# A GrpB-family protein surface and a two-helix minibinder

The target is a GrpB family protein from Bacillota, and the site is awkward because its chemistry is so mixed. Oily and aromatic residues (Trp57, Phe71, Leu74, Phe90, Phe97) sit among bases (Lys58, Lys61, Lys129, Arg136, Arg137) and acids (Asp75, Asp93, Glu96, Glu132, Asp133). A binder has to cover the greasy parts while placing each charge opposite its partner, and a charge that suits one spot may be repelled a turn further along.

Target sequence: MKDVFLEFILISRHINEKFNVIPVLYGSLGLQVLTNIDLNPQDIDILVPQKYICEEWKSFKASIEELGYEFRDLDEHDFKKEGRKIAFSFEEDLEEFVNIDYNNLKIHQYNGVLYKLLNLEEYLKVYSKSLEDGYRREKNNSKDKEKIELIKDLLHTSNNY

The binder is a 74-residue minibinder that meets this surface mostly through its second helix, with some help from the end of the first.

Starting binder sequence: SYSDMTREELLAEIAKAEAQIAELNAEIAKLKEELKTADGKRHDALETEIMILGYQVHMNNIKIMHMEDAIAAQ

Modelled complex:
């Protein structure tokens, strides 16, 4: 089993170099990196500018395939390699869905490779909106509830000076 | 914006967005059927068009979500 964060770093380096883009690491891996709490992330969820999933899809898909990933799903924008799923979504959704300015996300680096992360308040906004949407559609949202409670606990501890 | 609209106006706009989603999904389904036998440049062009239309469906769903939020706030 290879380190899932280091696998993301290889993808992010490729995106930095090929497109001069700093992707957003999202999902449970991003939250694990942010909090240093083991969340057992299975997938790599990445946000990129919308154009790479739309008008520039051919070149973007080809670049991910160069890393050995196989494209799987037009609807989910999923790729797979050796049991690992990578999903690409729109960084513009941060603004459209939850009013987060994706241009002001904190930039992180690992061995010179750049990526963005949400902070705790931003993650709370996203999971809270996802939970609300899931309730309206009557979907199972127990994972969102768990993540929300974790984030709230961390924010409460951080605010007790 | 949506907070200035009546419930009746919001429901009408939701119905319009749902109709557009249905039209977009029908076109996507047509393109996906064509994709099964497409090759080379045509295959790539079809995938790109499907992705572009898929984003329009996505944005209509976000619009509906905001209109439903506005209704719930009334």
């Amino acid at each position: 089993m290879k380190d899932v964060f280091l696998e993301f770093i290889l993808i992010s380096r490729h995106i930095n170099e090929k497109f001069n883009v700093i992707p957003v690491l999202y999902g449970s891996l991003g939250l694990q990196v942010l909090t240093n709490i083991d969340l057992n992330p299975q997938d790599i969820d990445i946000l990129v500018p919308q154009k790479y999933i739309c008008e520039e899809w051919k070149s973007f898909k080809a670049s991910i395939e160069e890393l050995g990933y196989e494209f799987r799903d037009l609807d989910e924008h999923d790729f797979k390699k050796e049991g690992r799923k990578i999903a690409f979504s729109f960084e513009e959704d941060l603004e459209e869905f939850v009013n987060i300015d994706y241009n002001n996300l904190k930039i992180h680096q690992y061995n010179g490779v750049l990526y963005k992360l949400l902070n705790l308040e931003e993650y709370l906004k996203v999971y809270s909106k996802s939970l609300e949407d899931g309730y309206r559609r009557e979907k199972n949202n127990s994972k969102d509830k768990e993540k929300i409670e974790l984030i709230k606990d961390l924010l409460h501890t951080s605010n007790n000076y | 914006s949506y907070s200035d609209m009546t419930r009746e106006e919001l429901l009408a706009e939701i119905a319009k967005a749902e109709a557009q989603i249905a039209e977009l999904n029908a076109e996507i389904a047509k393109l996906k059927e064509e994709l099964k036998t497409a090759d080379g440049k045509r295959h790539d062009a079809l995938e790109t068009e499907i992705m572009i239309l898929g984003y329009q469906v996505h944005m209509n769903n976000i619009k509906i979500m905001h209109m439903e939020d506005a209704i719930a706030a009334q």

Structures and binding outcomes alike were computed from models of the interface; none of them has been measured. Each design below was made from the baseline, meaning the best design up to that point.

## The edge by Lys58, Lys61 and Asp75

The first design carried Lys41→Glu, near the start of the binder's helix 2. Lys41 had no steady contact with the target. The mutant was predicted to bind better than the starting design, and became the baseline. Glu41 made no steady contact either, so the contacts do not explain the gain. An acid may simply suit the neighborhood of the target's Lys58 better than another base.

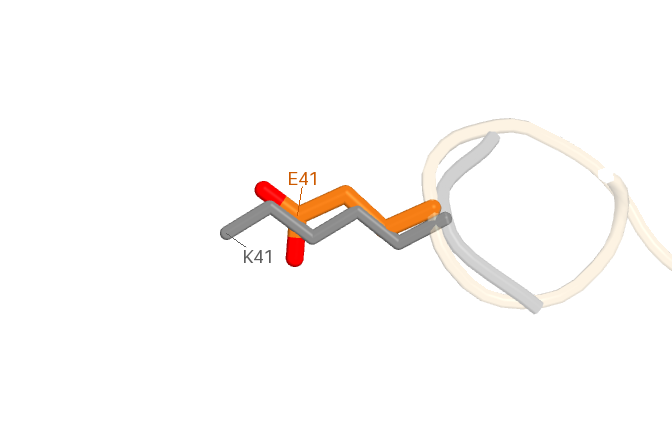
Close-up of Lys41→Glu, old side chain in gray and new one in orange; no target residue, which would be blue, is close enough to be drawn. These views use one predicted model apiece and draw its polar contacts as dashes; the discussion ignores those that don't recur across predictions.

Next came Leu35→Asn/Glu47→Lys/Glu68→Thr. In the baseline, Leu35 on helix 1 only grazed the target's Leu74, and Glu68, late in helix 2, had no steady partner. Glu47 was much busier: it hydrogen-bonded to Trp57, formed a salt bridge with Lys61 and lay against Leu74. The triple mutant was expected to be a far weaker binder, so the baseline stood. The model gave no reliable placement for it, so its new contacts cannot be described. Lys47 would bring a positive charge toward Lys61, a likely problem, but the three mutations were not separated.

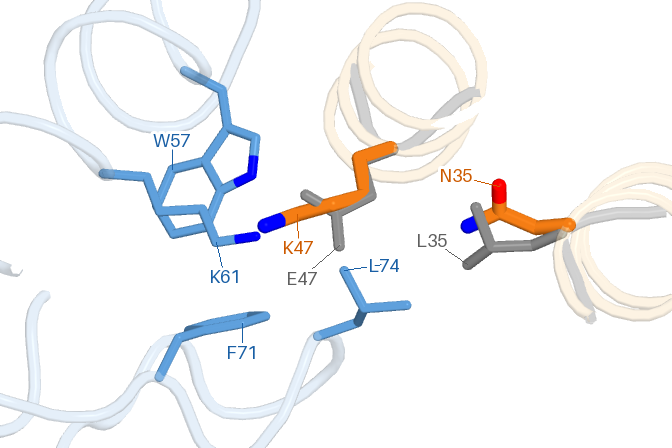
Close-up of Glu47→Lys and Leu35→Asn, laid onto the earlier design's pose, with target residues Trp57, Lys61, Phe71 and Leu74.

Another design combined Asp44→Trp/Asp69→Trp/Ala72→Asp, all on helix 2. Asp44 had paired with the target's Lys58. Asp69 had bridged to Lys129 and Arg136, though it sat close to the like charges of Glu132 and Asp133, and Ala72 scarcely reached Arg136. This design was predicted to bind worse, and the baseline was kept. Trp44 rested on Lys58 and Lys61, Trp69 lay against Lys129 and Glu132, and Asp72 gained a salt bridge with Arg136. Glu41 now bridged to Lys58, while Ile52 lost its contact with Glu55. Two acids facing bases had been given up for one gained, which may account for the result, though no single mutation can be blamed.

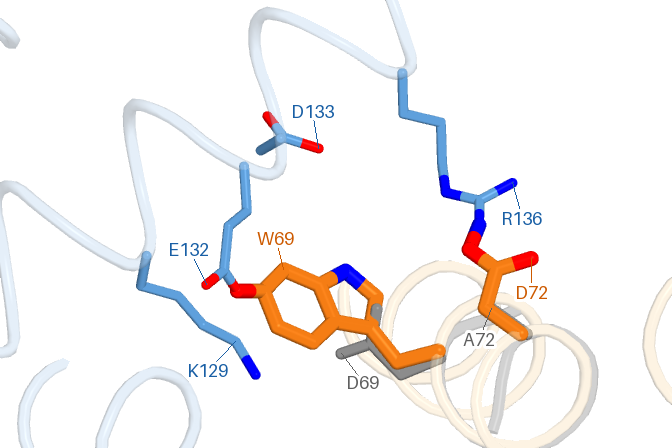
Close-up of Asp69→Trp and Ala72→Asp, with target residues Lys129, Glu132, Asp133 and Arg136.

Lys32→Pro/Glu47→Gly followed. Lys32, on helix 1, had formed a salt bridge with the target's Asp75, and Glu47 held the same Trp57, Lys61 and Leu74 contacts as before. Predicted binding was much worse, leaving the baseline unchanged. Again there was no dependable pose to read. Neither replacement can carry the charge that its predecessor used, which probably contributed, but the two effects cannot be told apart.

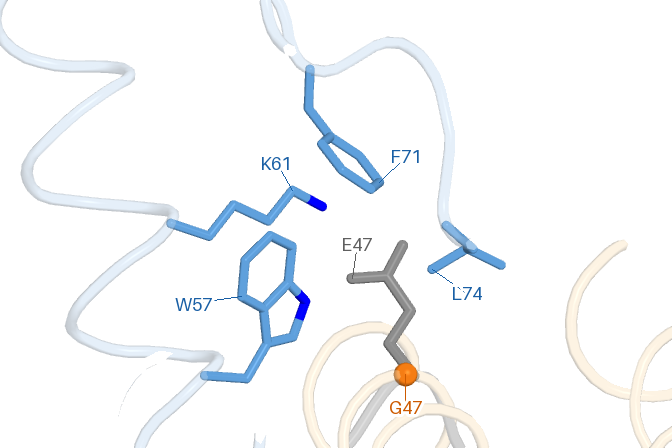
Close-up of Glu47→Gly, laid onto the earlier design's pose, with target residues Trp57, Lys61, Phe71 and Leu74.

## The center, from Leu74 to Phe90

Tyr55→Met/Ile62→Val changed two residues in the middle of helix 2. Tyr55 had lain against the target's Gln50, Cys54 and Phe90, and Ile62 against Glu96. The pair was expected to be a weaker binder, and the baseline stayed in place. Met55 kept Gln50 and Phe90 but lost Cys54, while Val62 touched both Glu96 and Phe97. Nearby, Thr48 lost Glu55, His58 lost its packing against Asp93, and Met59 lost Glu96. Losing the aromatic ring at position 55 is a plausible cause, but this design does not isolate it.

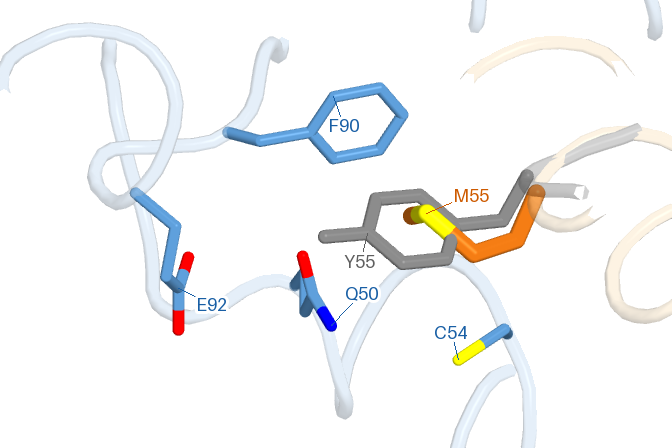
Close-up of Tyr55→Met, with target residues Gln50, Cys54, Phe90 and Glu92.

In the next design, Lys32→Arg/Met51→His, the first residue had bridged to Asp75 and the second had sat against Ile53, Trp57, Leu74 and His77. The design was predicted to bind better and became the new baseline. Arg32 kept the salt bridge and also touched Leu74. His51 kept all four of Met51's neighbors and added hydrogen bonds to the backbone of Ile53 and Leu74. Those polar links are a reasonable explanation, though Arg32 may have shared in the gain.

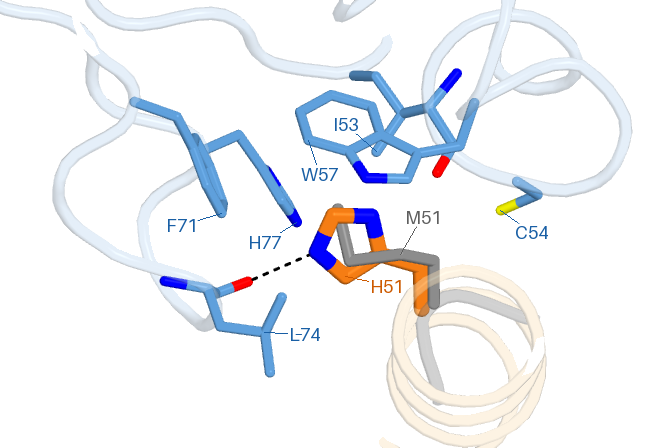
Close-up of Met51→His, with target residues Ile53, Cys54, Trp57, Phe71, Leu74 and His77.

His51→Met then appeared alone, with Arg32 still present. It replaced the histidine that hydrogen-bonded to the backbone of Ile53 and Leu74. The outcome was a design expected to be a weaker binder, so His51 remained in the baseline. Met51 still covered Trp57, Leu74 and His77, but both hydrogen bonds and the Ile53 contact were gone. Further along, Asp69 lost its salt bridge with Arg136. Because methionine cannot replace the hydrogen bonds, this single change supports histidine's part in the earlier gain.

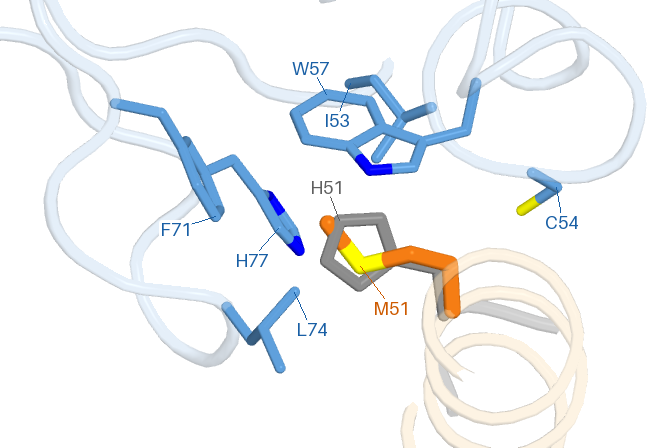
Close-up of His51→Met, with target residues Ile53, Cys54, Trp57, Phe71, Leu74 and His77.

## The two lysines, 58 and 61

Asp44→Trp was next made by itself, replacing the acid that paired with Lys58. It was predicted to bind far worse than the baseline, which did not change. Trp44 touched both Lys58 and Lys61, and His51 lost its contact with Ile53. More surface was covered near the lysines, yet the neutral ring could not replace the lost salt bridge, which is the likeliest reason.

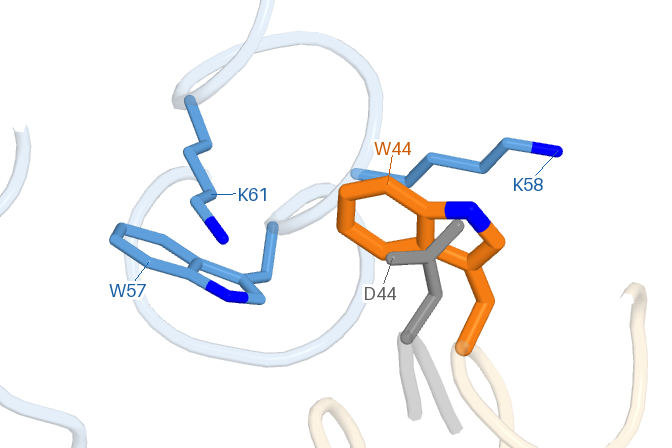
Close-up of Asp44→Trp, with target residues Trp57, Lys58 and Lys61.

Glu47→Asp kept the charge on a side chain one carbon shorter. Glu47 had bound Trp57 and Lys61 while lying against Leu74. Even so, the design was expected to be a much weaker binder, and the baseline held. Asp47 still hydrogen-bonded to Trp57 and bridged to Lys61, but no longer reached Leu74. His51 lost both backbone hydrogen bonds and its contact with His77, while Ile62 gained Phe97. The shorter acid seems to have disturbed its surroundings more than its own polar contacts.

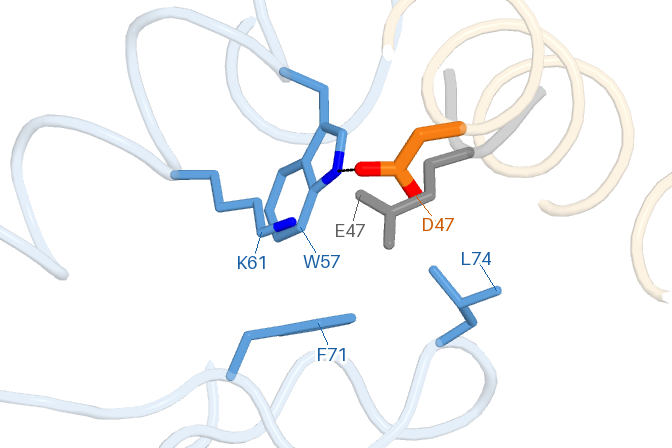
Close-up of Glu47→Asp, with target residues Trp57, Lys61, Phe71 and Leu74.

## Along the helix, from Lys58 to Phe97

His51→Met/Gly54→Leu removed the histidine's hydrogen bonds and added a side chain at Gly54, which had no steady contact. Predicted binding was about the same, and the baseline was retained. Met51 covered Trp57, Phe71, Leu74 and His77, and Leu54 reached Leu74, while Arg32 lost its contact there. Since His51→Met alone had been predicted to bind worse, the extra oily contact from Leu54 may have made up the difference.

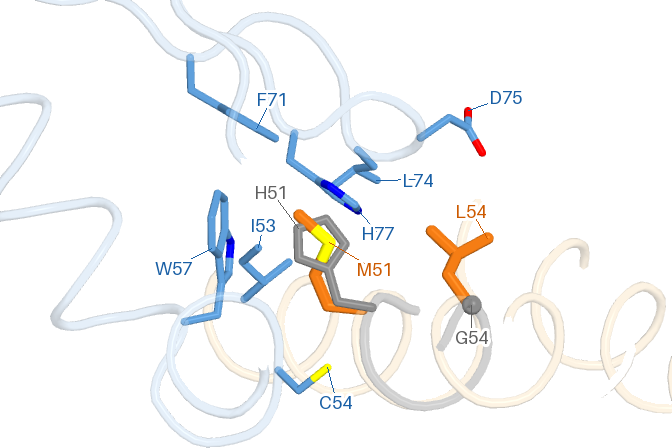
Close-up of His51→Met and Gly54→Leu, with target residues Ile53, Cys54, Trp57, Phe71, Leu74, Asp75 and His77.

Glu41→Ile/Glu47→Asp/Met65→Tyr spanned most of helix 2. In the baseline Glu41 bridged to Lys58, Glu47 held Trp57, Lys61 and Leu74, and Met65 lay against Phe97 and Lys129. The combination was predicted to bind far worse, and it was not carried forward. No trustworthy pose was available. Glu47→Asp had already been strongly unfavorable alone and may explain much of the drop, so Ile41 and Tyr65 cannot be judged from this design.

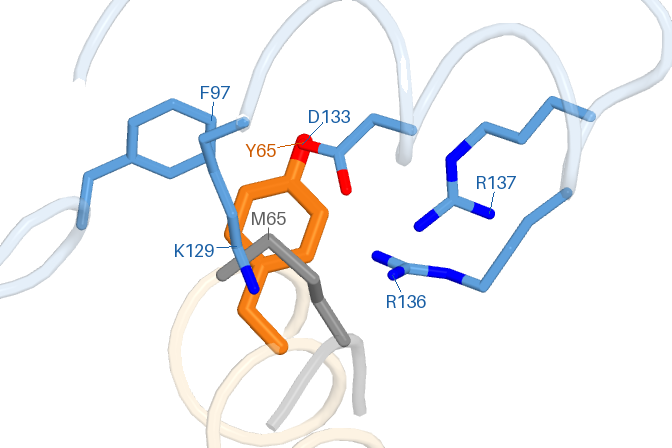
Close-up of Met65→Tyr, with target residues Phe97, Lys129, Asp133, Arg136 and Arg137.

Glu47→Met/His66→Trp replaced the same glutamate, along with a histidine that hydrogen-bonded to the backbone of Glu96. This too was expected to be a far weaker binder, and the baseline stayed. The new contacts could not be modelled with confidence. Methionine has no charge to offer Lys61, a probable part of the loss, but the contribution of Trp66 is unknown.

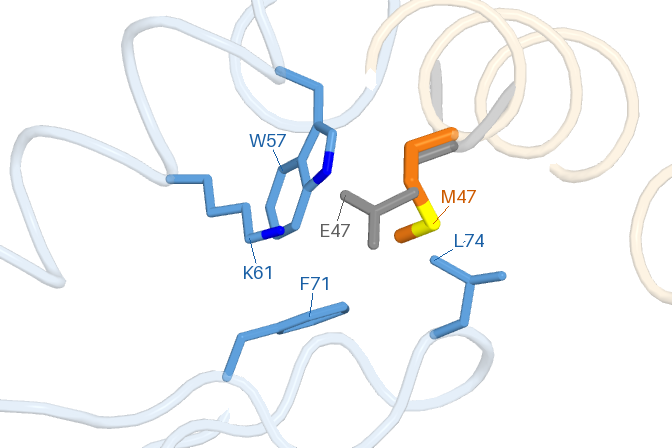
Close-up of Glu47→Met, laid onto the earlier design's pose, with target residues Trp57, Lys61, Phe71 and Leu74.

Tyr55→Met came up again, now as a single mutation. Tyr55 still lay against Gln50, Cys54 and Phe90. Alone, the change was predicted to make binding much worse, and Tyr55 was kept in the baseline. The model offered no reliable view of Met55. The likely loss is the aromatic ring beside Phe90, which methionine cannot supply.

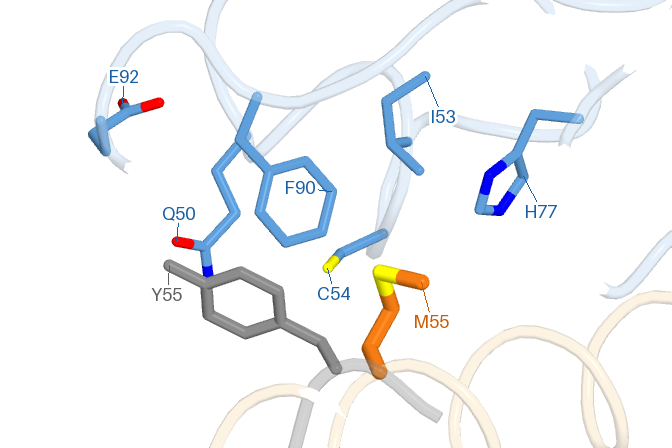
Close-up of Tyr55→Met, with target residues Gln50, Ile53, Cys54, His77, Phe90 and Glu92.

## The far end, by Glu96, Phe97 and Arg136

Ile62→Lys placed a base where isoleucine had rested against Glu96. The design was expected to be a far weaker binder, so the baseline was unchanged. Lys62 touched Glu96 and Phe97 but formed no salt bridge with the glutamate, and His51 lost its hydrogen bond to the Leu74 backbone and its contact with His77. A charge left unpaired beside an aromatic residue is a likely cost.

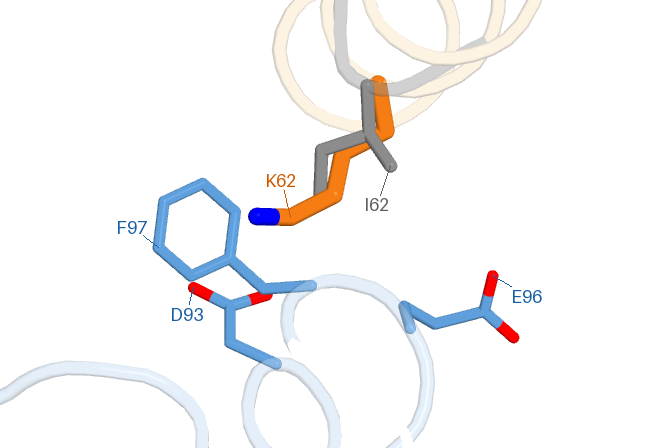
Close-up of Ile62→Lys, with target residues Asp93, Glu96 and Phe97.

Glu49→Gln/His58→Arg came next. Glu49 had no steady contact, whereas His58 lay against Phe90 and Asp93 and hydrogen-bonded to Asp93. Predicted binding fell sharply, and the baseline remained. With no dependable pose, the contacts cannot explain why. Arginine's greater size may not suit the space histidine filled, but the two mutations were not separated.

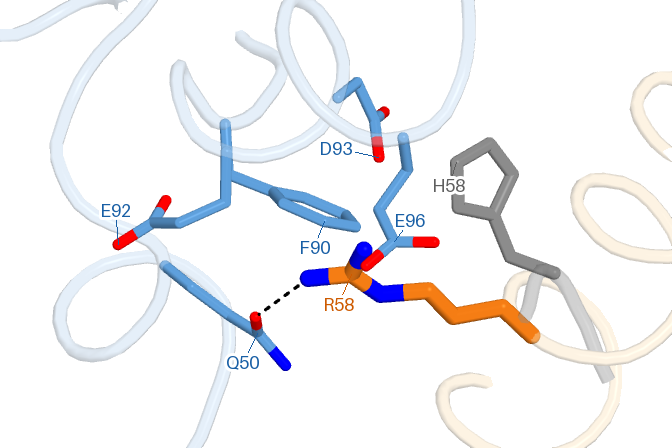
Close-up of His58→Arg, with target residues Gln50, Phe90, Glu92, Asp93 and Glu96.

Arg32→Lys/Gly54→Leu/Ile62→Phe changed three positions at once. Arg32 had touched Leu74 and bridged to Asp75, Gly54 had no steady contact, and Ile62 lay against Glu96. This design was predicted to bind better, and became the baseline. Lys32 kept both of arginine's contacts, Leu54 rested on Asp75, and Phe62 reached Asp93, Glu96 and Phe97. His66 also gained a hydrogen bond to Glu96, and Glu68 a salt bridge with Arg136. The larger aromatic side chain beside Phe97 is a plausible source of the gain, though Leu54 may have shared in it.

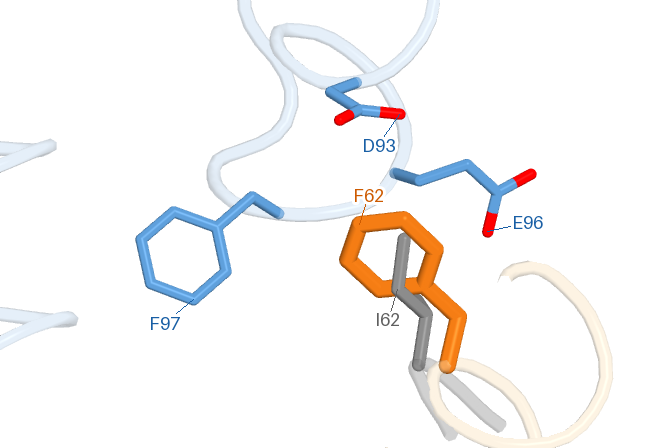
Close-up of Ile62→Phe, with target residues Asp93, Glu96 and Phe97.

Glu68→Asp shortened an acid that lay against Arg136 and bridged to both Arg136 and Arg137. Predicted binding was about the same, and the baseline kept Glu68. Asp68 only just reached Arg136. The shorter chain explains the lost contacts, while the nearly unchanged outcome suggests that these bridges add little.

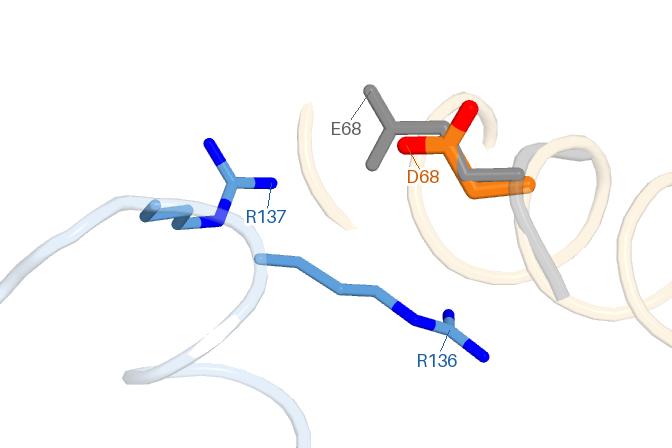
Close-up of Glu68→Asp, with target residues Arg136 and Arg137.

The best design overall was therefore the one with Lys32, Leu54 and Phe62, which also carried Glu41 and His51 from earlier steps. It was predicted to bind far better than the starting design.

Final binder sequence: SYSDMTREELLAEIAKAEAQIAELNAEIAKLKEELKTADGERHDALETEIHILLYQVHMNNFKIMHMEDAIAAQ

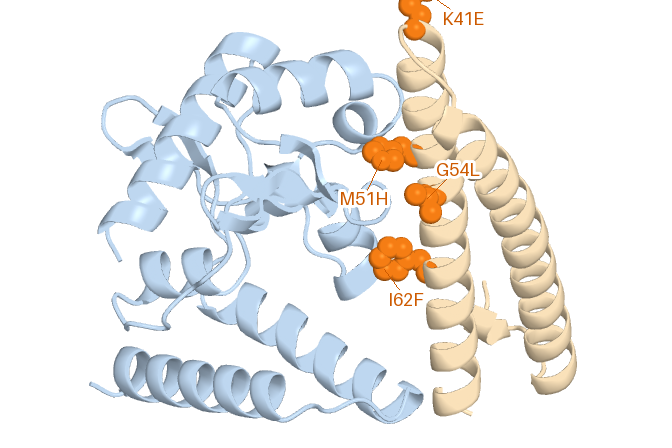
The whole final complex, with the target in pale blue, the binder in pale orange, and the side chains that differ from the start as orange spheres.

## What this target wants from a binder

The predictions favor a helix that alternates acids with oily and aromatic side chains. At position 47 they call for glutamate, facing Trp57, Lys61 and Leu74: the shorter aspartate was much worse alone, and every design with another residue there also fell sharply. At position 44 an acid opposite Lys58 was favored over tryptophan.

In the center, Tyr55 beside Phe90 was strongly preferred to methionine. Histidine at 51, with its hydrogen bonds to the target's backbone, was favored over methionine, although Leu54 seemed able to offset that loss. At position 62, near Glu96 and Phe97, lysine was clearly unfavorable, and phenylalanine looks promising, though it was only seen alongside other mutations. Position 32 seems to need a base for Asp75, with no clear choice between lysine and arginine.

Glutamate at 41 was favored over lysine, for reasons the contacts leave open, and the length of the acid at 68 mattered little. The main things to avoid are losing the acids that face Lys58 and Lys61, and placing an unpaired charge beside Phe97. Replacing His58 or His66 also looks risky, but neither was changed alone, so that caution is tentative.